# Mutating a nanobody against a bacterial JAB domain-containing protein

The target, a bacterial JAB domain-containing protein: MRETAVVIGSDGQVLYWHAPLKRTMVAIPDTRALWDVLWQHREQLLGVAHTHPGIPAPSQEDLTTFAACEAGLGRRLKWWILTADRARCFAWKGPEKLTYIGTKAHFATWMAELRHRSASLGEQND

The starting nanobody binder (both chains are numbered sequentially, without antibody numbering): QVQLQESGGGLVQAGGSLRLSCAASGSLRGIDYLGWYRQAPGKEREQVAGILFGIFPFYADSVKGRFTISRDNDTVYLQMNSLKPEDTAVYYCAAFRVSTSLGFRRKWYWGQGTQVTVSS

Backbone model:
Amino acid sequence: MRETAVVIGSDGQVLYWHAPLKRTMVAIPDTRALWDVLWQHREQLLGVAHTHPGIPAPSQEDLTTFAACEAGLGRRLKWWILTADRARCFAWKGPEKLTYIGTKAHFATWMAELRHRSASLGEQND
Amino acid sequence: QVQLQESGGGLVQAGGSLRLSCAASGSLRGIDYLGWYRQAPGKEREQVAGILFGIFPFYADSVKGRFTISRDNDTVYLQMNSLKPEDTAVYYCAAFRVSTSLGFRRKWYWGQGTQVTVSS
Repeated sequence: MRETAVVIGSDGQVLYWHAPLKRTMVAIPDTRALWDVLWQHREQLLGVAHTHPGIPAPSQEDLTTFAACEAGLGRRLKWWILTADRARCFAWKGPEKLTYIGTKAHFATWMAELRHRSASLGEQND
Repeated sequence: QVQLQESGGGLVQAGGSLRLSCAASGSLRGIDYLGWYRQAPGKEREQVAGILFGIFPFYADSVKGRFTISRDNDTVYLQMNSLKPEDTAVYYCAAFRVSTSLGFRRKWYWGQGTQVTVSS
């Protein structure tokens, strides 16, 4: 499984597929490219989703990324973490605490595509 | 507990340069972000520059190409060249930490600010 991310607009549309080539990590790789897209679309962002191989919870690197991006953007985002069979959404509530805010019952079409892009069997052809 | 102290502000003519410093006292263990913000009279505080992910600088569009952020151990610098009157503001150093072991909490630390005034 390769870590893969998607940037989601305020209307629920996909703005950018962030699929770094030939890397596997527990954090979002190539964050310069991700940041440039976030900055470009900063008035229309809903959030970012990315994949984990095991547990749908933020790593320390994820927390740093989430917080740094929001600090630089001056905006709150929703942060989804997907595994093969689960999805969790997190958001900062107030200035201090990142809180789980989502349920598995809410699936968008980008969730299935994100999982497909992250899976090693499907990523070579798309 | 981290305390941040800015220095290097002052009065400078347009086109001039200043170098701001932000010294941290206390432990920087666990600090996940260091950056510079500014607030001009009647405006909201805005991001000027930061170091993302500990390794790459980014800049607000209004200062890109003129300002350079850098870090040496526990001190963060902002080199400001080709200063313009619109750069006049109080400049703040800021940091935060966040940890999975602390329930995903984010704690911000702010300096008291240093005044930069650019005359025409």

All structures and binding effects here are computed, so they are plausible estimates rather than measurements.

## Round 1

Problem: My budget only covers variants predicted to improve binding. Does F53Y with V98L qualify?

Solution: It doesn't; predicted binding goes down. In the parent sequence, CDR2 residue F53 rests against target T31 and T65, while CDR3 residue V98 touches target L63 and W92. Both side chains grow, which may crowd these sites, but the variant cannot be placed reliably enough to tell.

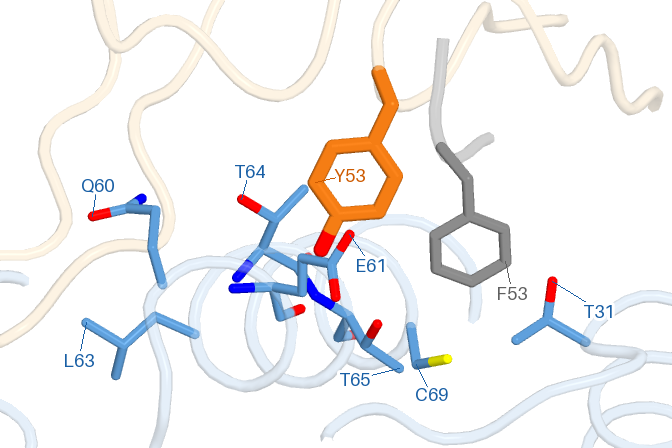
F53Y near target T31 and T65, overlaid on the parent pose, with the old side chain gray, the new one orange and target residues blue. Here and below, any dashes link polar atoms that lie close in one sampled model; a bond that most other predictions lack is treated as absent in the text.

## Round 2

Problem: Is the P57I, F58H variant a weaker or stronger partner for the target?

Solution: Weaker, the prediction suggests. In CDR2, P57 has no stable contact, while F58 lies against target W35 and G72. The mutations free the backbone and make the ring more polar, but the resulting pose is too uncertain to show which matters.

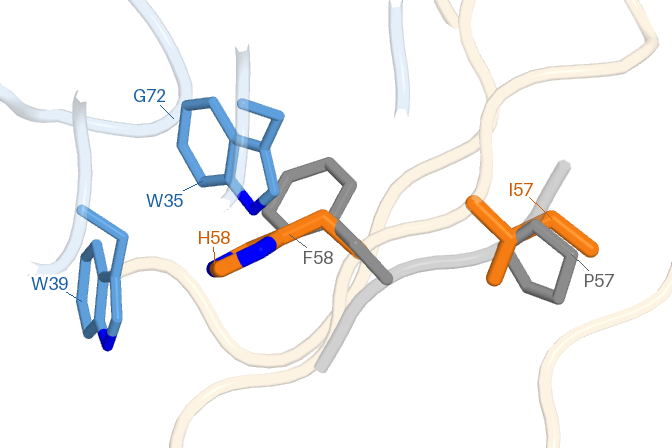
P57I and F58H on the parent pose, with target W35, W39 and G72.

## Round 3

Problem: Does combining I55R, P57I and F58H leave predicted binding unchanged?

Solution: No, it goes down. Binder I55 has no lasting target contact in the parent sequence. A long, charged arginine there fails to rescue the previous pair, and no dependable pose emerges.

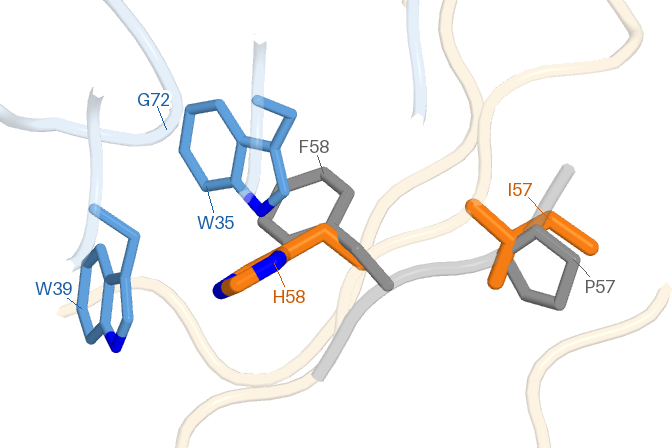
P57I and F58H from this variant, overlaid beside target W35, W39 and G72.

## Round 4

Problem: What consequence do Y33F, L52H and S99V have for binding?

Solution: Predicted binding becomes much weaker. Binder L52 sits against target W35 and A68, a nonpolar patch that may suit histidine poorly. Y33 in CDR1 and S99 in CDR3 only graze the target, and each loses a hydroxyl. With the pose unresolved, no single mutation can be blamed.

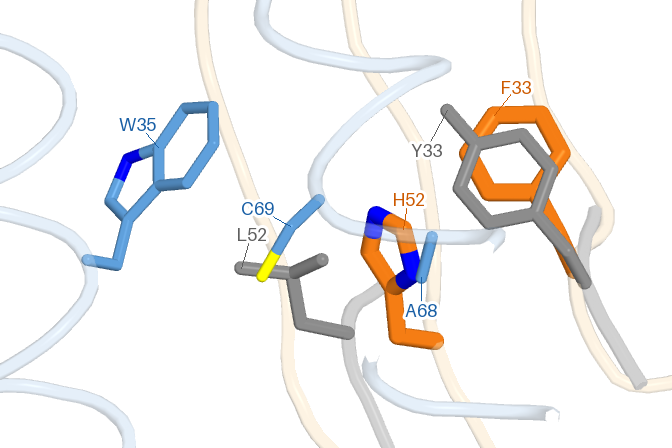
L52H and Y33F on the parent pose, with target W35, A68 and C69.

## Round 5

Problem: Does the trio F56G, P57I and F58H sacrifice binding strength?

Solution: No, predicted strength improves, and this becomes the parent sequence. Binder G56 gives up the ring that touched target T31 and R32, but the I57 backbone now hydrogen-bonds to target R32. Binder H58 keeps target W35 and G72, adds W39, and hydrogen-bonds to the G72 backbone, which a phenylalanine side chain cannot do. Binder G54 and I55 also gain contacts, while F53 and W108 lose some.

Only F56G separates this variant from round 2. Glycine's flexibility plausibly lets the altered CDR2 settle against the target.

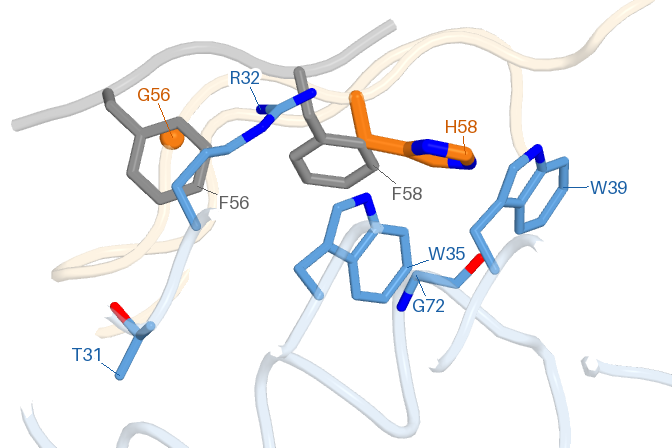
F56G and F58H with target T31, R32, W35, W39 and G72.

## Round 6

Problem: Does I55R with F104V weaken or strengthen binding?

Solution: It weakens predicted binding greatly. Binder I55 now touches target T31, R32 and W35. In CDR3, F104 contacts target P58, L63 and L98 and pairs backbones with L98. Both loops change at once and the pose becomes uncertain, so this says little about either mutation alone.

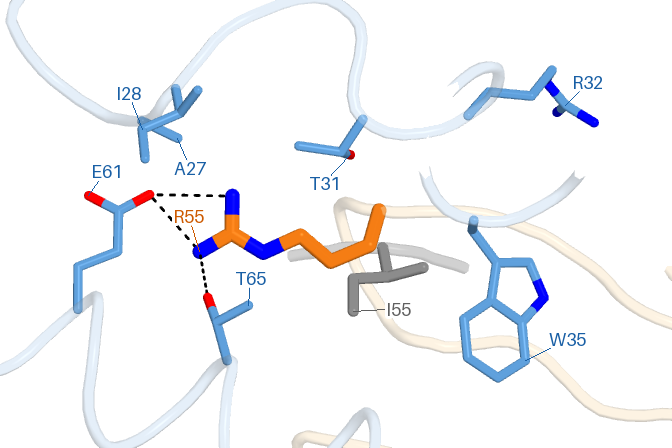
I55R with target T31, R32 and W35.

## Round 7

Problem: I can only afford predicted improvements. Does R105E with R106N qualify?

Solution: It doesn't; predicted binding falls sharply. Binder R105 forms a salt bridge with target E96, which glutamate would turn into repulsion. Binder R106 leans on target W92, a contact the shorter asparagine may miss. Both arginines lie near positive target residues (K97 and R76), yet removing them leaves no reliable pose.

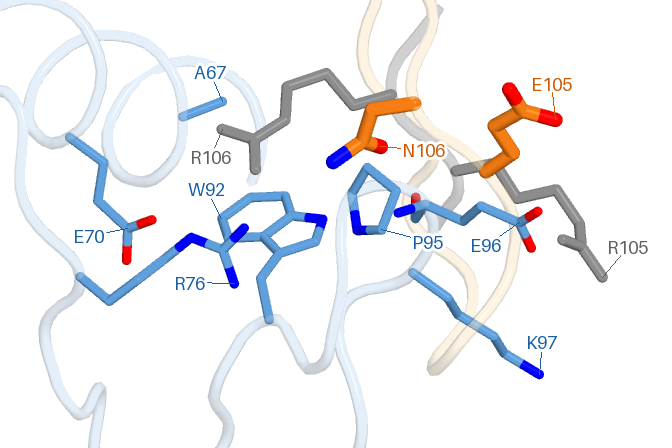
R105E and R106N on the parent pose, with target R76, W92, E96 and K97.

## Round 8

Problem: Is the L52R, F104I variant a weaker or stronger partner?

Solution: Much weaker, by prediction, and its placement is uncertain. Arginine brings a charge to the nonpolar site that binder L52 occupies beside target W35 and A68, a likely cost. Isoleucine also removes the binder's ring from target L63 and L98, so the effects cannot be separated.

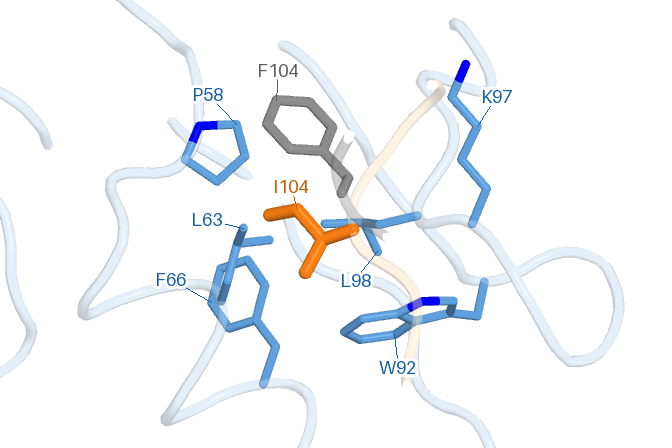
F104I on the parent pose, with target P58, L63 and L98.

## Round 9

Problem: Do S99W, T100L and R105H leave predicted binding unchanged?

Solution: No, it drops steeply, with no trustworthy pose. Binder S99 brushes target Q60 and L63, while T100 touches both and makes a backbone hydrogen bond to Q60. Larger side chains may not fit here, and mostly neutral histidine probably loses the salt bridge to target E96.

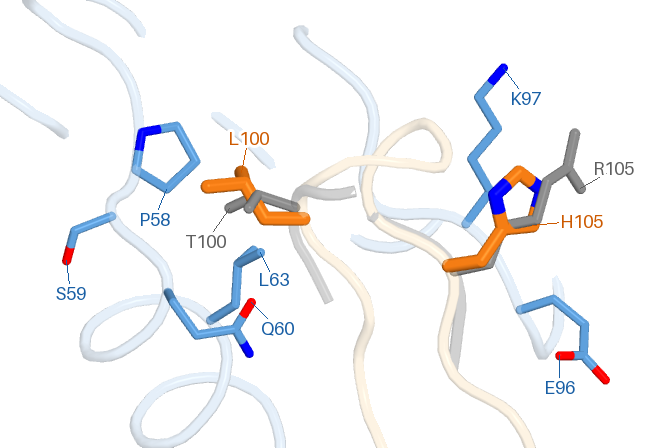
T100L and R105H with target Q60, L63, E96 and K97.

## Round 10

Problem: What consequence does I55R with R97Q have for binding?

Solution: Predicted binding becomes stronger, and both mutations enter the parent sequence. Binder R55 trades target R32 and W35 for T65 and A68, and hydrogen-bonds to T64 and T65, whose hydroxyls suit its polar tip. Binder Y33, Q47 and I57 gain contacts, while D32, G54 and V98 lose hydrogen bonds.

Binder position 97 has no stable contact before or after. Still, I55R appears in losing variants in rounds 3 and 6, so R97Q may contribute indirectly.

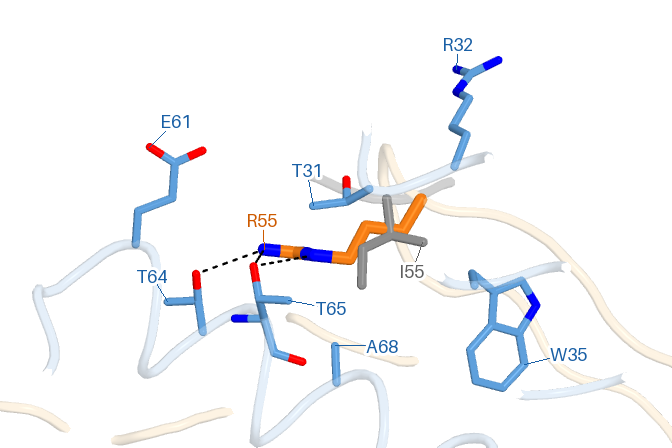
I55R with target T31, T64, T65 and A68.

## Round 11

Problem: Does D32N with F104V sacrifice binding strength?

Solution: No, predicted strength improves, and the pair is carried forward. By now binder F104 touches only target L63. The compact valine reaches target L63, W92, T99 and Y100 and restores backbone pairing with L98, perhaps by sitting deeper. Binder N32 loses a charge but, like D32, only skims target T64 and A68. Binder F53 regains target T65 and adds T64, while R55 loosens.

F104V also features in round 6, so its value may depend on the accompanying mutations.

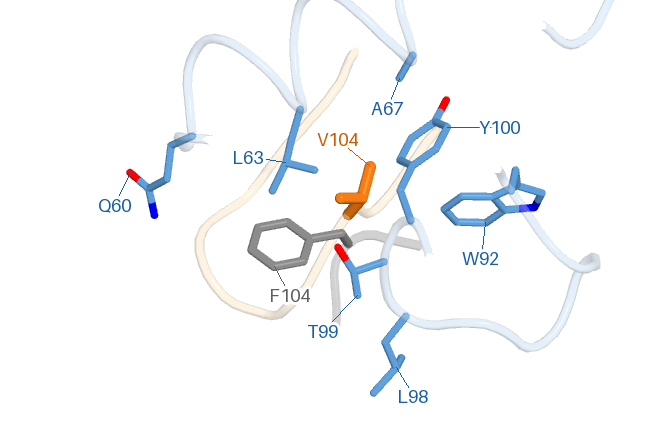
F104V with target L63, W92, L98, T99 and Y100.

## Round 12

Problem: Do Y33F, Y59V and G103T weaken or strengthen binding?

Solution: They weaken predicted binding greatly. The local contacts don't explain it: binder F33 still meets target G72, V59 keeps the backbone hydrogen bond to target W39, and T103 touches target L98 more fully. The cost may lie elsewhere, since binder Q47 leaves target W39 and F53 leaves target T64 and T65.

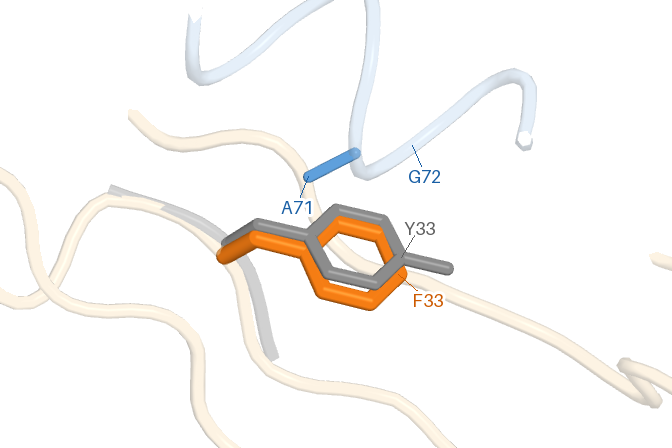
Y33F with target A71 and G72.

## Round 13

Problem: Only predicted gains fit my budget. Does Y33F with R106L qualify?

Solution: It doesn't; predicted binding goes far down, and the pose is unclear. Binder Y33, against target G72, again loses its hydroxyl. Leucine removes the like-charge pairing of binder R106 with target R76, but may lack the reach to span target A67 and W92.

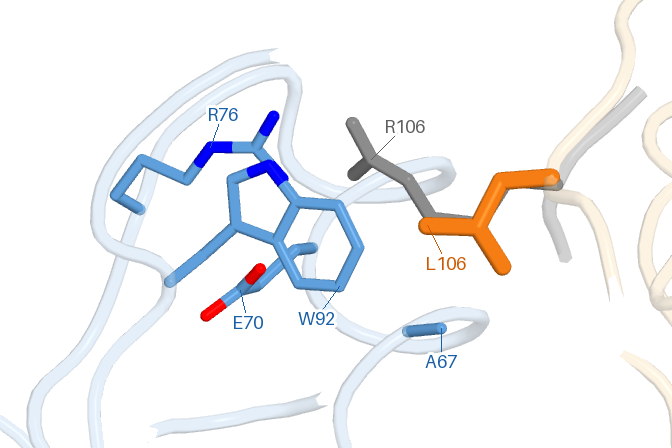
R106L on the parent pose, with target A67, R76 and W92.

## Round 14

Problem: Is the R55V, F96I variant a weaker or stronger partner?

Solution: Far weaker, it appears from the prediction, and the pose shifts. Binder R55 only grazes the target, whereas V55 meets target T31, W35, T65 and C69. In CDR3, however, F96 covers target A67, A68 and A71, and I96 keeps only A71. A broad ring probably suits this alanine patch better, and extra contacts elsewhere need not compensate.

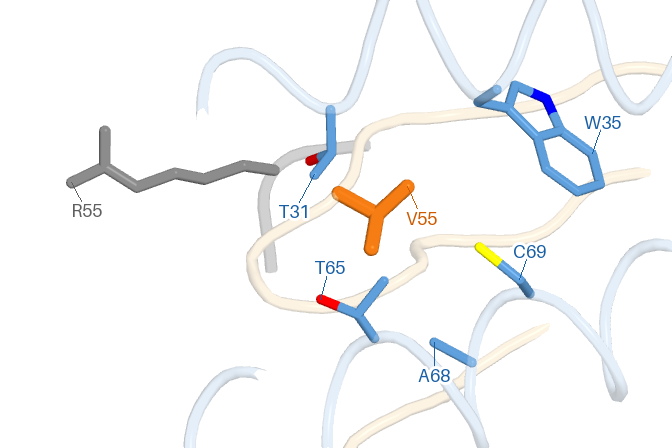
R55V with target T31, W35, T65 and C69, the parent binder overlaid on the new pose.

## Round 15

Problem: Does L102G with R106L leave predicted binding unchanged?

Solution: No, it goes down. Binder position 102 has no stable contact either way. L106 touches target A71 in place of A67 and W92, and binder F96 also loses target A67. Arginine's reach may be worth its repulsion from target R76, though glycine could also loosen CDR3.

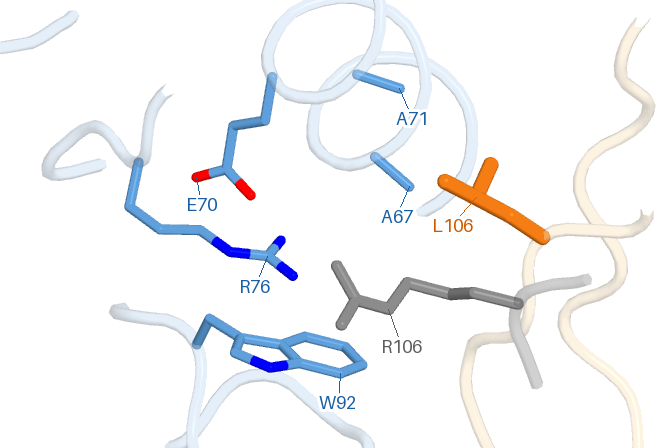
R106L with target A67, A71, R76 and W92.

## Round 16

Problem: What consequence does G56F with R106P have for binding?

Solution: Predicted binding becomes much weaker, with no settled pose. G56F reverses the helpful change from round 5, returning bulk beside target R32 and W35. Proline constrains the CDR3 backbone and probably cannot span target A67 and W92. Either could be responsible.

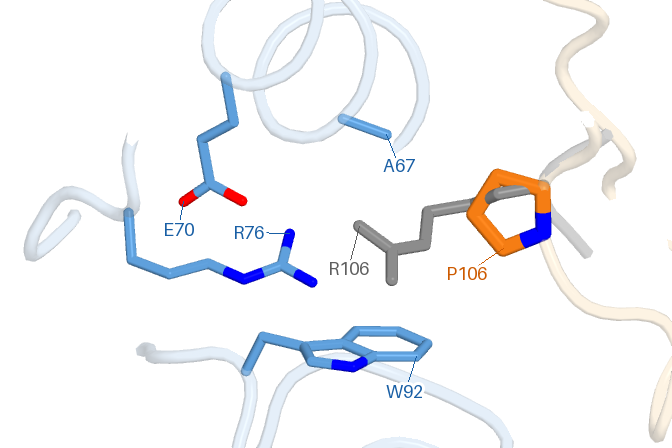
R106P on the parent pose, with target A67, R76 and W92.

## Round 17

Problem: Does Y33G with V104I sacrifice binding strength?

Solution: Yes, much of the predicted strength is lost. Glycine removes the binder's ring from target G72. Isoleucine adds one carbon among target L63, W92 and Y100, where the fit may already be snug. The pose is too uncertain to test either explanation.

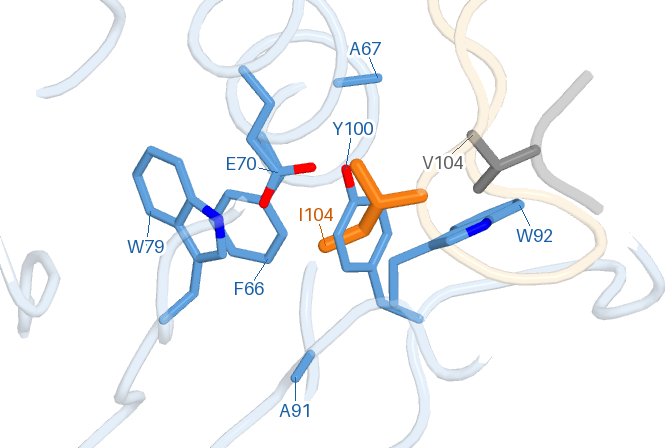
V104I on the parent pose, with target A67, W92 and Y100.

## Round 18

Problem: Do L52R, V104T and R106N weaken or strengthen binding?

Solution: They weaken predicted binding greatly, leaving no credible pose. Binder position 52 gains a charge against target W35, A68 and C69, position 104 gains a hydroxyl in largely nonpolar surroundings, and position 106 shortens beside target W92. Each plausibly costs hydrophobic contact.

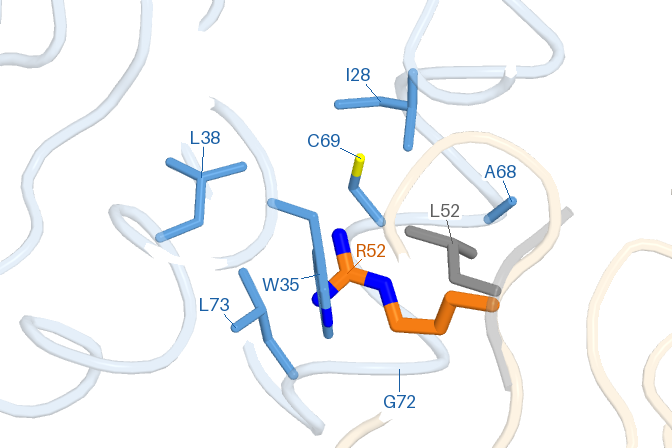
L52R on the parent pose, with target W35, A68 and C69.

## What the target wants

The best design comes from round 11 and carries D32N, I55R, F56G, P57I, F58H, R97Q and F104V. It is predicted to bind far better than the start, with a confidently modelled interface.

Its sequence: QVQLQESGGGLVQAGGSLRLSCAASGSLRGINYLGWYRQAPGKEREQVAGILFGRGIHYADSVKGRFTISRDNDTVYLQMNSLKPEDTAVYYCAAFQVSTSLGVRRKWYWGQGTQVTVSS

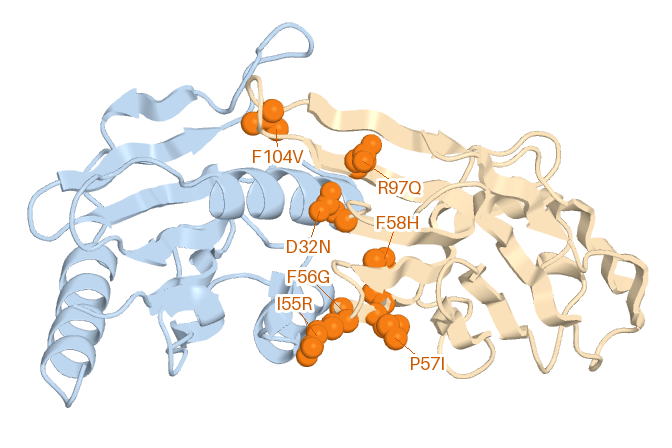
The final complex, with the target pale blue, the binder pale orange and mutated side chains as orange spheres.

The predictions favor nonpolar cover over the target's helices: binder L52 against target W35, A68 and C69, F53 across target T64 and T65, and F96 and W108 at the alanine patch. They favor binder H58 beside target W35, W39 and G72, together with a flexible G56. In CDR3, they favor compact V104 among target L63, W92 and Y100, and long R106 reaching target W92. Hydrogen bonds from binder Q47, Y59, T100 and V104, and a salt bridge from binder D61 to target R42, complete the interface.

The predictions disfavor variants with polar or charged residues at binder position 52, added bulk at 98 to 100, or replacements for Y33, F96, R105 or R106. These mutations are all tested in combination, so individual blame remains an inference.